The target was small ribosomal subunit protein bS6 from Cyanobacteriota.

Target sequence: MASPKRLYETMYILKPELAEQGLDEAVGKYQALLQEKEAEEITVQHRGKRRLAYSLGKYREGIYIQLNYLAPAGTVEAMEKVMRIDDNILRYLTMQTTAELLARAAAAPAEPPATERPRAEVPVRKPPEEVTMPEVAVVEA

Starting nanobody, numbered sequentially along the chain like the target: QVQLQESGGGLVQAGGSLRLSCAASGSISSLGFVTWYRQAPGKQREWVATMSSSGRTAYASSVEGRFTLSRDNAKNTVYLQMNSLKPEDTAVYYCNLFQSGRNYWGQGTQVTVSS

Computed backbone of the complex, before any changes:
Amino acid sequence: MASPKRLYETMYILKPELAEQGLDEAVGKYQALLQEKEAEEITVQHRGKRRLAYSLGKYREGIYIQLNYLAPAGTVEAMEKVMRIDDNILRYLTMQTTAELLARAAAAPAEPPATERPRAEVPVRKPPEEVTMPEVAVVEA
Amino acid sequence: QVQLQESGGGLVQAGGSLRLSCAASGSISSLGFVTWYRQAPGKQREWVATMSSSGRTAYASSVEGRFTLSRDNAKNTVYLQMNSLKPEDTAVYYCNLFQSGRNYWGQGTQVTVSS
Repeated sequence: MASPKRLYETMYILKPELAEQGLDEAVGKYQALLQEKEAEEITVQHRGKRRLAYSLGKYREGIYIQLNYLAPAGTVEAMEKVMRIDDNILRYLTMQTTAELLARAAAAPAEPPATERPRAEVPVRKPPEEVTMPEVAVVEA
Repeated sequence: QVQLQESGGGLVQAGGSLRLSCAASGSISSLGFVTWYRQAPGKQREWVATMSSSGRTAYASSVEGRFTLSRDNAKNTVYLQMNSLKPEDTAVYYCNLFQSGRNYWGQGTQVTVSS
């Protein structure tokens, strides 16, 4: 009857100029889309403005947003089709995840300040220095 | 405050065409993202198509090639041209506008496609 729901993580990259104005609108649109498509357990993490491994057009940096949600696969398809036509999105990638991986990422502690060390990367995928996302953000001419 | 009004629904034979309109009024200077959803009795609401603020369009696979979005910026109105209609397209069609952090919905318009 209804398609089974699975846990997903979508990382998407917004134009850096949205940091000054329009960021909340751009992010809120996809939360609203997920809610309308009956996604559950929706979380949004602002991962910050980061340098891209290589330029995407004229852009050398972007604002990284992480969505985690429980939804049927059709919801992912709809959201990605909308992201593809959104001029503010430079790139996006969706991966299926598990409750165990999400719990591990949430439990990772910050290092104490006295002996600050780089934290081990969380299981939630971080964009590497080289861009490894598929070029699914190709816009129509 | 923004209000949306859908219109253009009705009864049509399979293979026929209808054009739905979603007119936005109130405190609005330009259209943001406009989305059409549909819901048949006893079924979950289904995403149909979205037009971005710049006028780019995306469609669900079930309607691609048959449905076309367009808009008239002067009237703050988005149109859904529905061609080659099938009985499976029978539903209440809802217009959604996401703008300024808010969702706005119309009350829906019924489309019925007879075989």

All structures and outcomes here were computed predictions, and none came from an assay.

## Round 1: CDR2 and CDR3

With p.Ser54Tyr/p.Ser100His, predicted affinity decreased sharply from the starting design, which remained the running best. The binder's Ser54 had hydrogen-bonded to target Asp87, and the backbone of its Ser100 to target Glu25. The variant could not be docked reliably. Either ring may have been too bulky, but the pair left this unresolved.

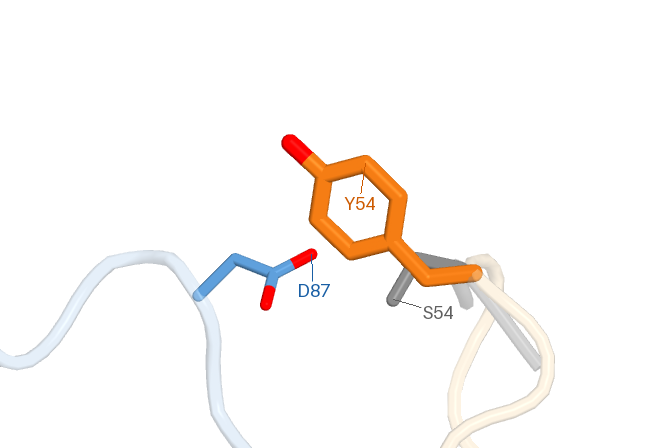
Binder p.Ser54Tyr is overlaid on the earlier pose near target Asp87, with the old side chain gray, the new one orange and target residues blue. Only one of the repeated predictions is pictured each time, with dashes for its possible hydrogen bonds; the text follows the consensus of the predictions, so the two can differ.

## Round 2: CDR2

The substitution p.Thr50Ile was predicted to be very harmful. The binder's Thr50 had rested against target Val82, and with isoleucine no dependable binding mode emerged. Although a hydrophobic neighbor should suit isoleucine, the space may have been too tight.

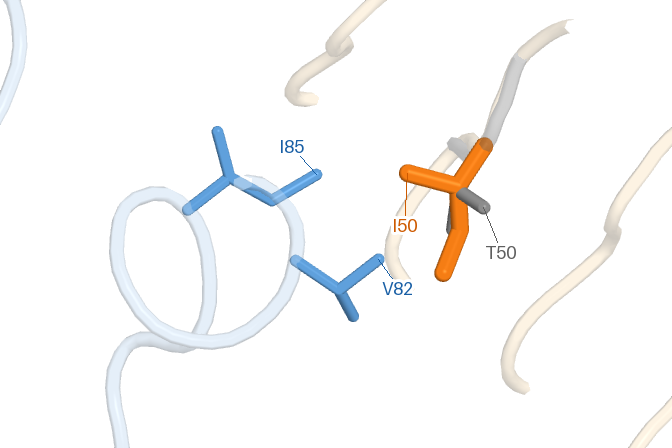
Binder p.Thr50Ile is overlaid on the earlier pose beside target Val82 and Ile85.

## Round 3: CDR3

The substitution p.Ser100Asp was predicted to be harmless but brought no gain, and was not kept. The hydrogen bond to target Glu25 survived, although two negative charges now lay close together. That bond used the binder's backbone, which probably explained the tolerance.

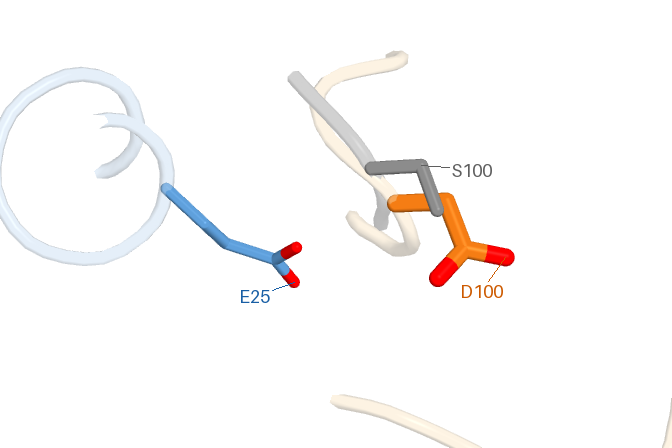
Binder p.Ser100Asp is shown with target Glu25.

## Round 4: CDR2 and CDR3

Predicted affinity decreased greatly with p.Ser52Arg/p.Phe98Tyr. The binder's Ser52 had touched target Ile85, while its Phe98 lay along a target helix at Glu25, Gly28, Lys29 and Ala32. The variant's placement was uncertain. Arginine was the larger change in size and charge, but this round could not separate the two.

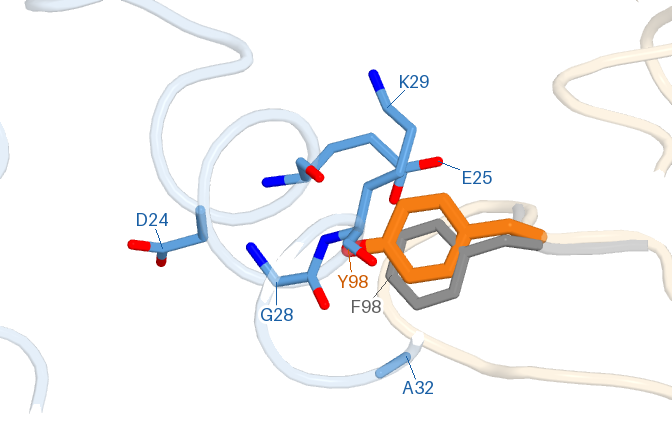
Binder p.Phe98Tyr is overlaid on the earlier pose near target Asp24, Glu25, Gly28, Lys29 and Ala32.

## Round 5: CDR1 and CDR3

The pair p.Phe33Ile/p.Phe98Asn was predicted to be severely harmful. The binder's Phe33 had spanned target Lys29, Val82 and Asp86, and its Phe98 had covered the helix around target Gly28. No credible complex was modelled, perhaps because two broad packing surfaces disappeared at once.

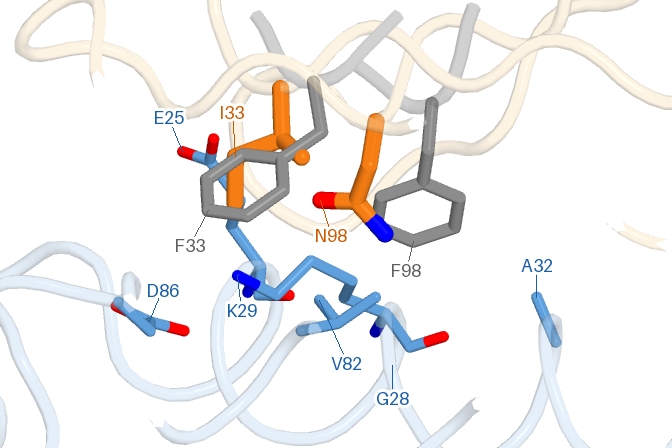
Binder p.Phe33Ile/p.Phe98Asn is shown with target Glu25, Gly28, Lys29, Ala32, Val82 and Asp86.

## Round 6: CDR2 and CDR3

For p.Ala58Val/p.Asn103Leu, predicted affinity decreased steeply. The binder's Val58 kept alanine's contacts with target Lys81 and Ile85, and its Leu103 met target Glu36, whereas asparagine had only grazed target Ala32. However, binder Trp47 lost its packing against target Val82, and binder Arg56 and Ser61 lost hydrogen bonds to the target's Ile85 backbone and Lys81, respectively. Added bulk at either site may have displaced these contacts.

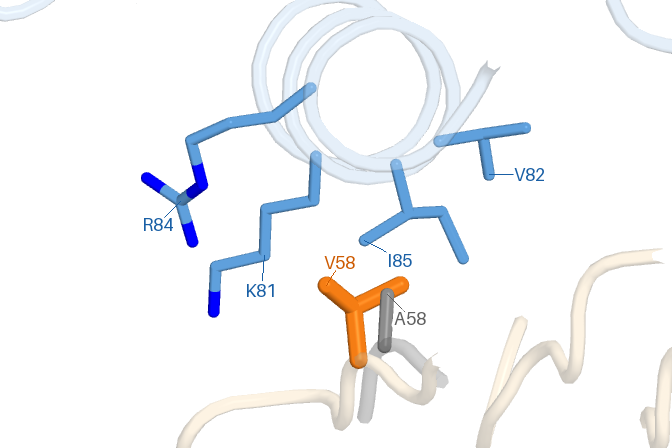
Binder p.Ala58Val is shown with target Lys81, Val82, Arg84 and Ile85.

## Round 7: CDR1

On its own, p.Phe33Ser was predicted to be very harmful. Without the ring that had contacted target Lys29, Val82 and Asp86, the binder found no reliable position. Serine was presumably too small and polar to bridge these separate parts of the target.

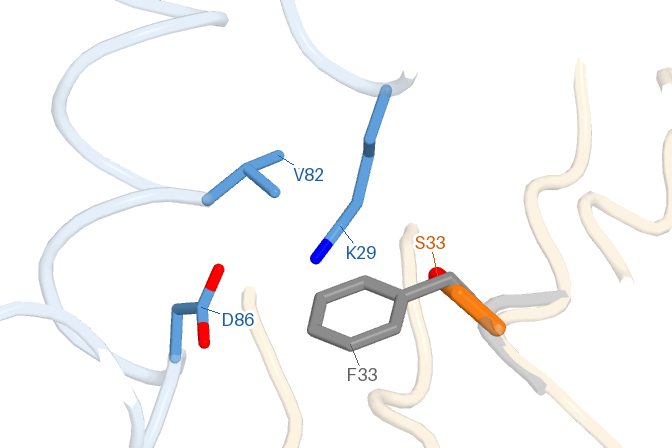
Binder p.Phe33Ser is overlaid on the earlier pose among target Lys29, Val82 and Asp86.

## Round 8: CDR2

A large decrease in predicted affinity followed p.Arg56Leu. The binder's arginine had formed a salt bridge with target Asp87, leaned on target Ile85 and hydrogen-bonded to the target backbone at Arg84 and Ile85. The leucine variant gave no trustworthy model, suggesting that hydrophobic packing could not replace the charged tip.

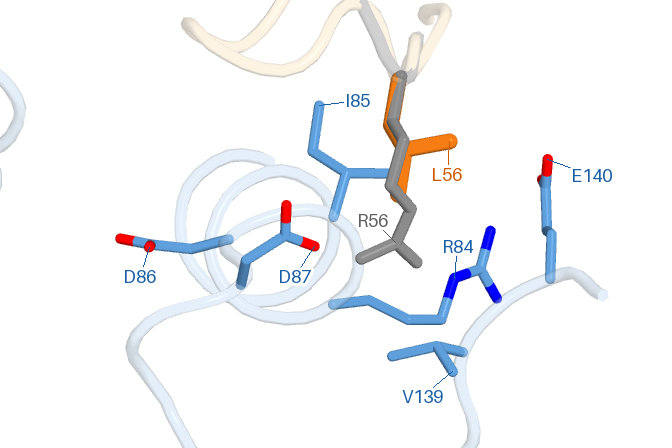
Binder p.Arg56Leu is overlaid on the earlier pose near target Arg84, Ile85, Asp86 and Asp87.

## Round 9: CDR3

The substitution p.Phe98Leu was predicted to be strongly harmful. The binder's ring had covered target Glu25, Gly28, Lys29 and Ala32, and its replacement left the docking unresolved. Glycine leaves a shallow patch on a helix, which a flat ring probably covered better than branched leucine could.

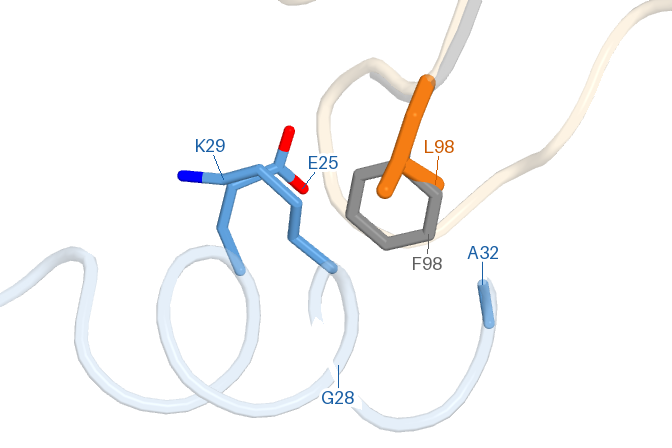
Binder p.Phe98Leu is overlaid on the earlier pose beside target Glu25, Gly28, Lys29 and Ala32.

## Round 10: CDR2 and CDR3

With p.Arg56Lys/p.Arg102Lys, predicted affinity increased, and this variant became the running best. The binder's Lys56 retained the salt bridge to target Asp87 and the packing against target Ile85, but not arginine's hydrogen bonds to the target backbone. Binder position 102 had no stable target contact before or after, and binder Gly101 lost its backbone hydrogen bond to target Glu25. The contacts did not explain the gain, and neither substitution could be credited alone.

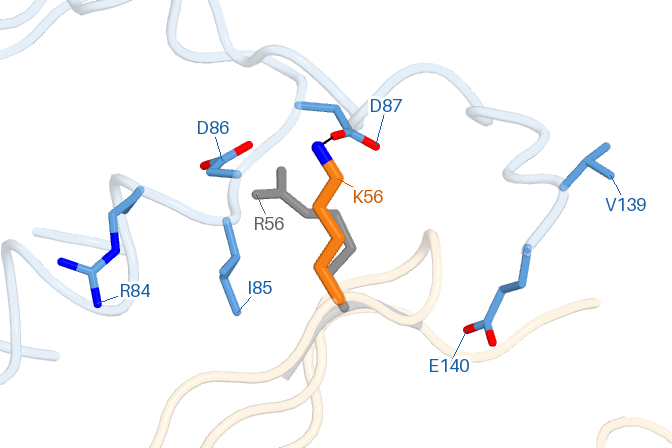
Binder p.Arg56Lys is shown with target Arg84, Ile85, Asp86 and Asp87.

## Round 11: CDR3

Made singly, p.Phe98Tyr was predicted to be helpful and joined both lysines in the running best. The binder's tyrosine still lay against target Glu25, Gly28 and Lys29, though no longer Ala32, and added hydrogen bonds to the target backbone at Glu25 and Lys29. Combining ring packing with polar anchoring probably accounted for the gain. This cast suspicion on p.Ser52Arg in round 4, although the background had differed.

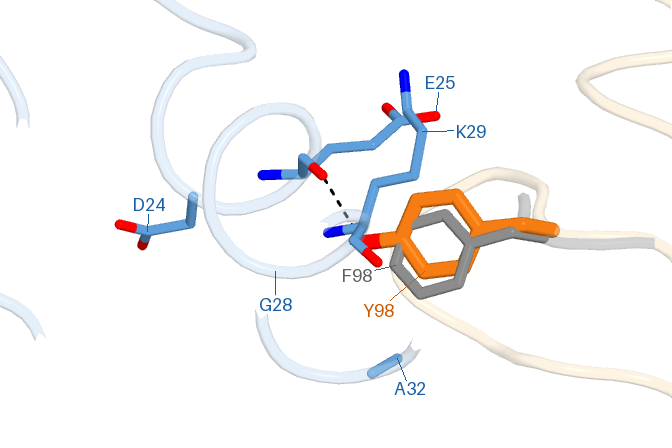
Binder p.Phe98Tyr is shown with target Asp24, Glu25, Gly28, Lys29 and Ala32.

## Round 12: CDR3

Predicted affinity decreased with p.Tyr98Arg, so tyrosine stayed. The binder's arginine formed a salt bridge with target Glu25 and still touched target Lys29, but lost tyrosine's other packing and its hydrogen bonds to the target backbone. The binder's backbone bond to target Glu25 also moved from Ser100 to Gly101. Charge pairing apparently could not make up for the ring.

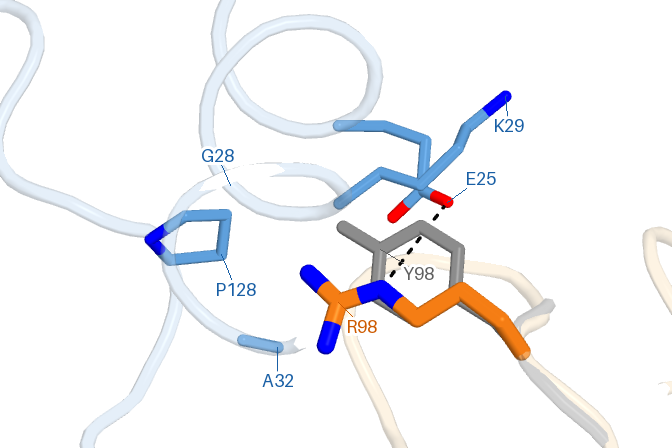
Binder p.Tyr98Arg is shown near target Glu25, Gly28, Lys29 and Ala32, with the earlier binder overlaid on the new pose.

## Round 13: CDR2

The charge reversal p.Lys56Asp was predicted to be very harmful. The binder's lysine had reached along target Ile85 to pair with Asp87, and the aspartate variant had no convincing docked position. A short acidic side chain would remove that salt bridge and could repel the former partner.

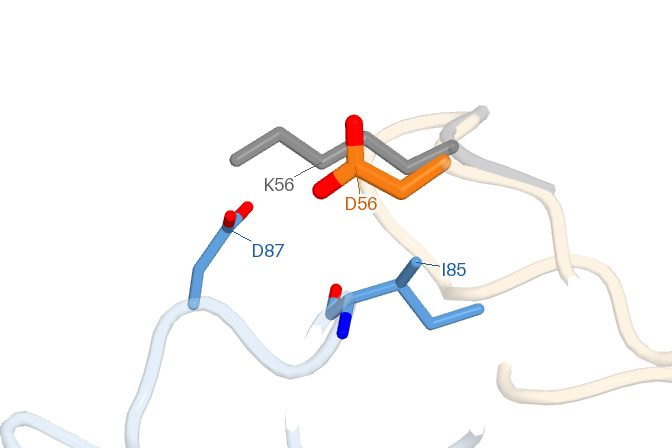
Binder p.Lys56Asp is overlaid on the earlier pose near target Ile85 and Asp87.

## Round 14: CDR2

With p.Thr57Tyr, predicted affinity decreased greatly. Both the old and new binder residues only brushed target Ile85. Elsewhere, binder Tyr98 gained contact with target Ala32, while binder Thr50 lost a contact the running best made with target Ile85. These small changes did not explain so large a loss.

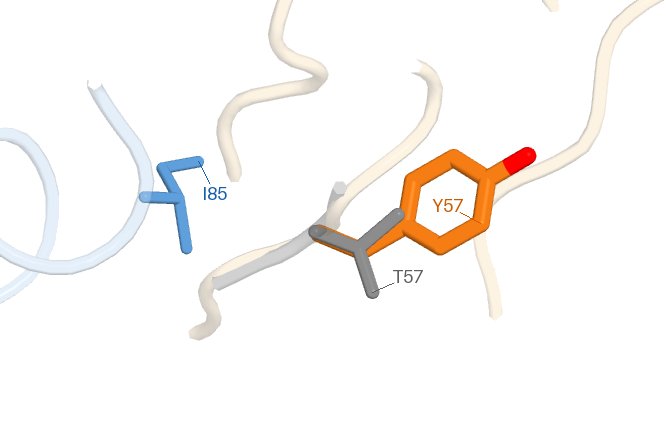
Binder p.Thr57Tyr is shown with target Ile85.

## Round 15: CDR3

Together, p.Tyr98Gln/p.Asn103Ser were predicted to be severely harmful. Tyrosine's packing and hydrogen bonds gave way to glancing contacts between binder Gln98 and target Lys29 and Ala32. Binder position 103 lost its faint contact with target Ala32, the binder shifted, and its Thr50 left target Ile85. Losing the ring was a plausible cause, though it was not isolated here.

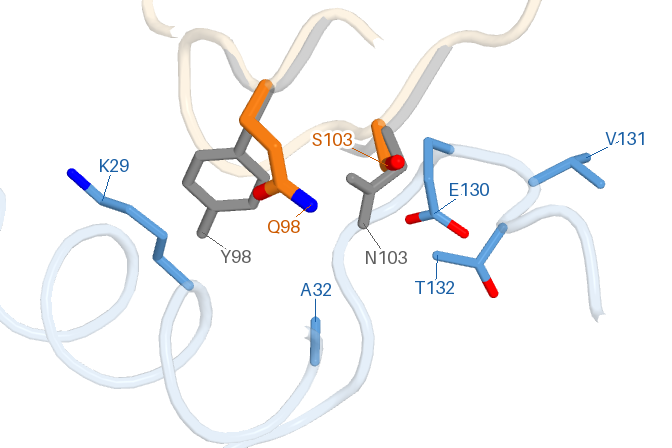
Binder p.Tyr98Gln/p.Asn103Ser is shown with target Lys29 and Ala32, with the earlier binder overlaid on the new pose.

## Round 16: CDR2 and CDR3

Predicted affinity decreased sharply for p.Ala58Glu/p.Ser100Lys. The binder's Glu58 kept contact with target Lys81 and Ile85 and added a salt bridge to target Arg84, while its Lys100 preserved the backbone bond to target Glu25. Yet the binder moved, and its Ser61 lost a hydrogen bond to target Glu77. As in round 6, crowding at binder position 58 was possible but unproven.

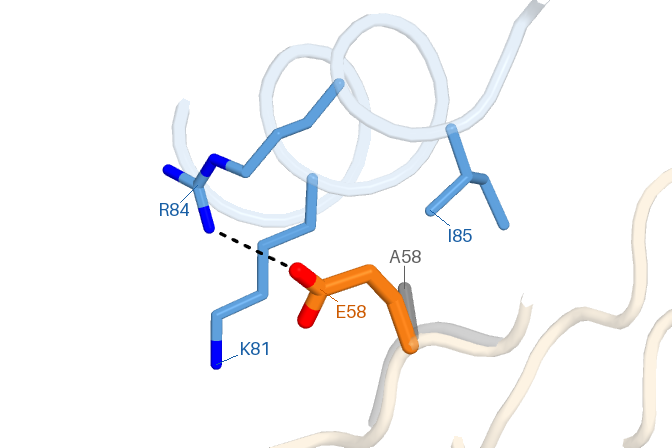
Binder p.Ala58Glu is shown with target Lys81, Arg84 and Ile85.

## Round 17: CDR2

The combination p.Ser52Arg/p.Lys56Pro was predicted to be very harmful. Both original binder residues had contacted target Ile85, and the lysine had also paired with target Asp87. No reliable complex emerged. Arginine may have crowded the site, while proline removed a charge and could have distorted the loop.

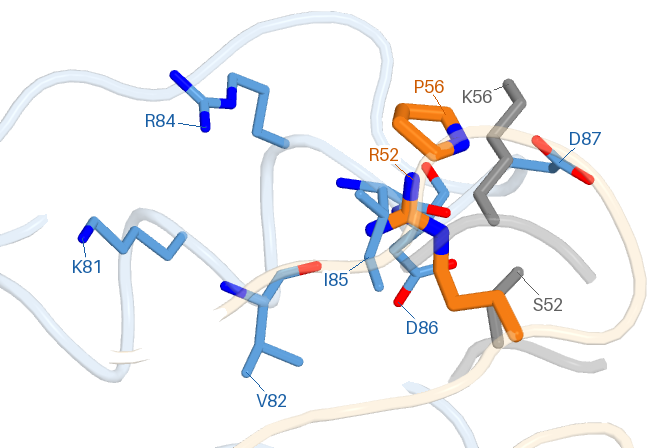
Binder p.Ser52Arg/p.Lys56Pro is overlaid on the earlier pose near target Arg84, Ile85, Asp86 and Asp87.

## Round 18: CDR1

The substitution p.Phe33Met brought a large decrease in predicted affinity. The binder's methionine touched target Lys29 but lost phenylalanine's contacts with target Val82 and Asp86, while binder Gln44 gained packing against target Glu38. A flexible hydrophobic chain apparently could not match the ring's breadth.

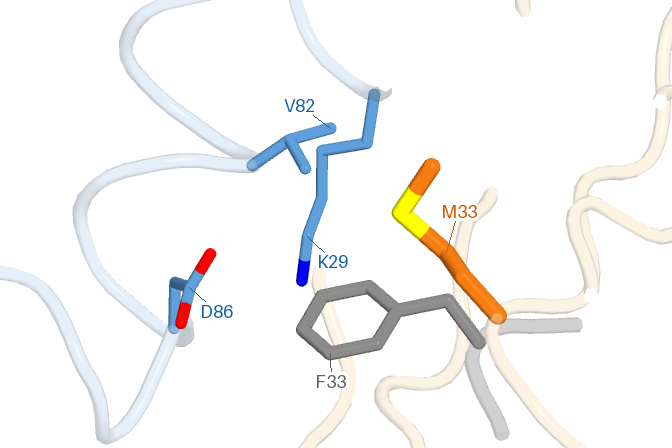
Binder p.Phe33Met is shown with target Lys29, Val82 and Asp86.

## The resulting design

The overall best design, from round 11, carried p.Arg56Lys/p.Phe98Tyr/p.Arg102Lys. Its interface was modelled confidently, and its predicted affinity had increased greatly over the start.

Final sequence: QVQLQESGGGLVQAGGSLRLSCAASGSISSLGFVTWYRQAPGKQREWVATMSSSGKTAYASSVEGRFTLSRDNAKNTVYLQMNSLKPEDTAVYYCNLYQSGKNYWGQGTQVTVSS

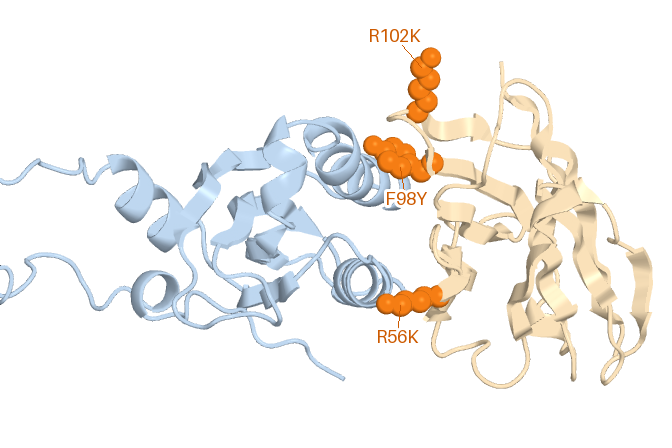
The final complex is shown with the target pale blue, the binder pale orange and the side chains that differ from the start as orange spheres.

## What the predictions favored

The predictions favored two aromatic binder residues: Phe33 spanning target Lys29, Val82 and Asp86, and Tyr98 covering the target helix at Glu25, Gly28 and Lys29 while hydrogen-bonding to its backbone. They also favored a long, positive side chain at binder position 56, lying along target Ile85 and pairing with Asp87.

Around target Lys81, Val82, Ile85 and Asp87, the favored binder residues at 50, 52, 54 and 58 were small. Every enlargement there accompanied a predicted loss, although only p.Thr50Ile was tried alone. Binder position 100, which bonded through its backbone, tolerated aspartate.

The modelled interface also used binder residues that were never varied. Tyr37, Arg45 and Trp105 met target Glu36, and Gln44 bonded to target Glu38. Trp47 covered target Ala78, Lys81 and Val82, the Tyr59 backbone bonded to target Lys81, and Ser61 bonded to target Glu77 and Lys81.

The predictions argued against non-aromatic residues at binder positions 33 and 98, losing the positive charge at 56, tyrosine at 57, and gaining a salt bridge at the expense of existing fit.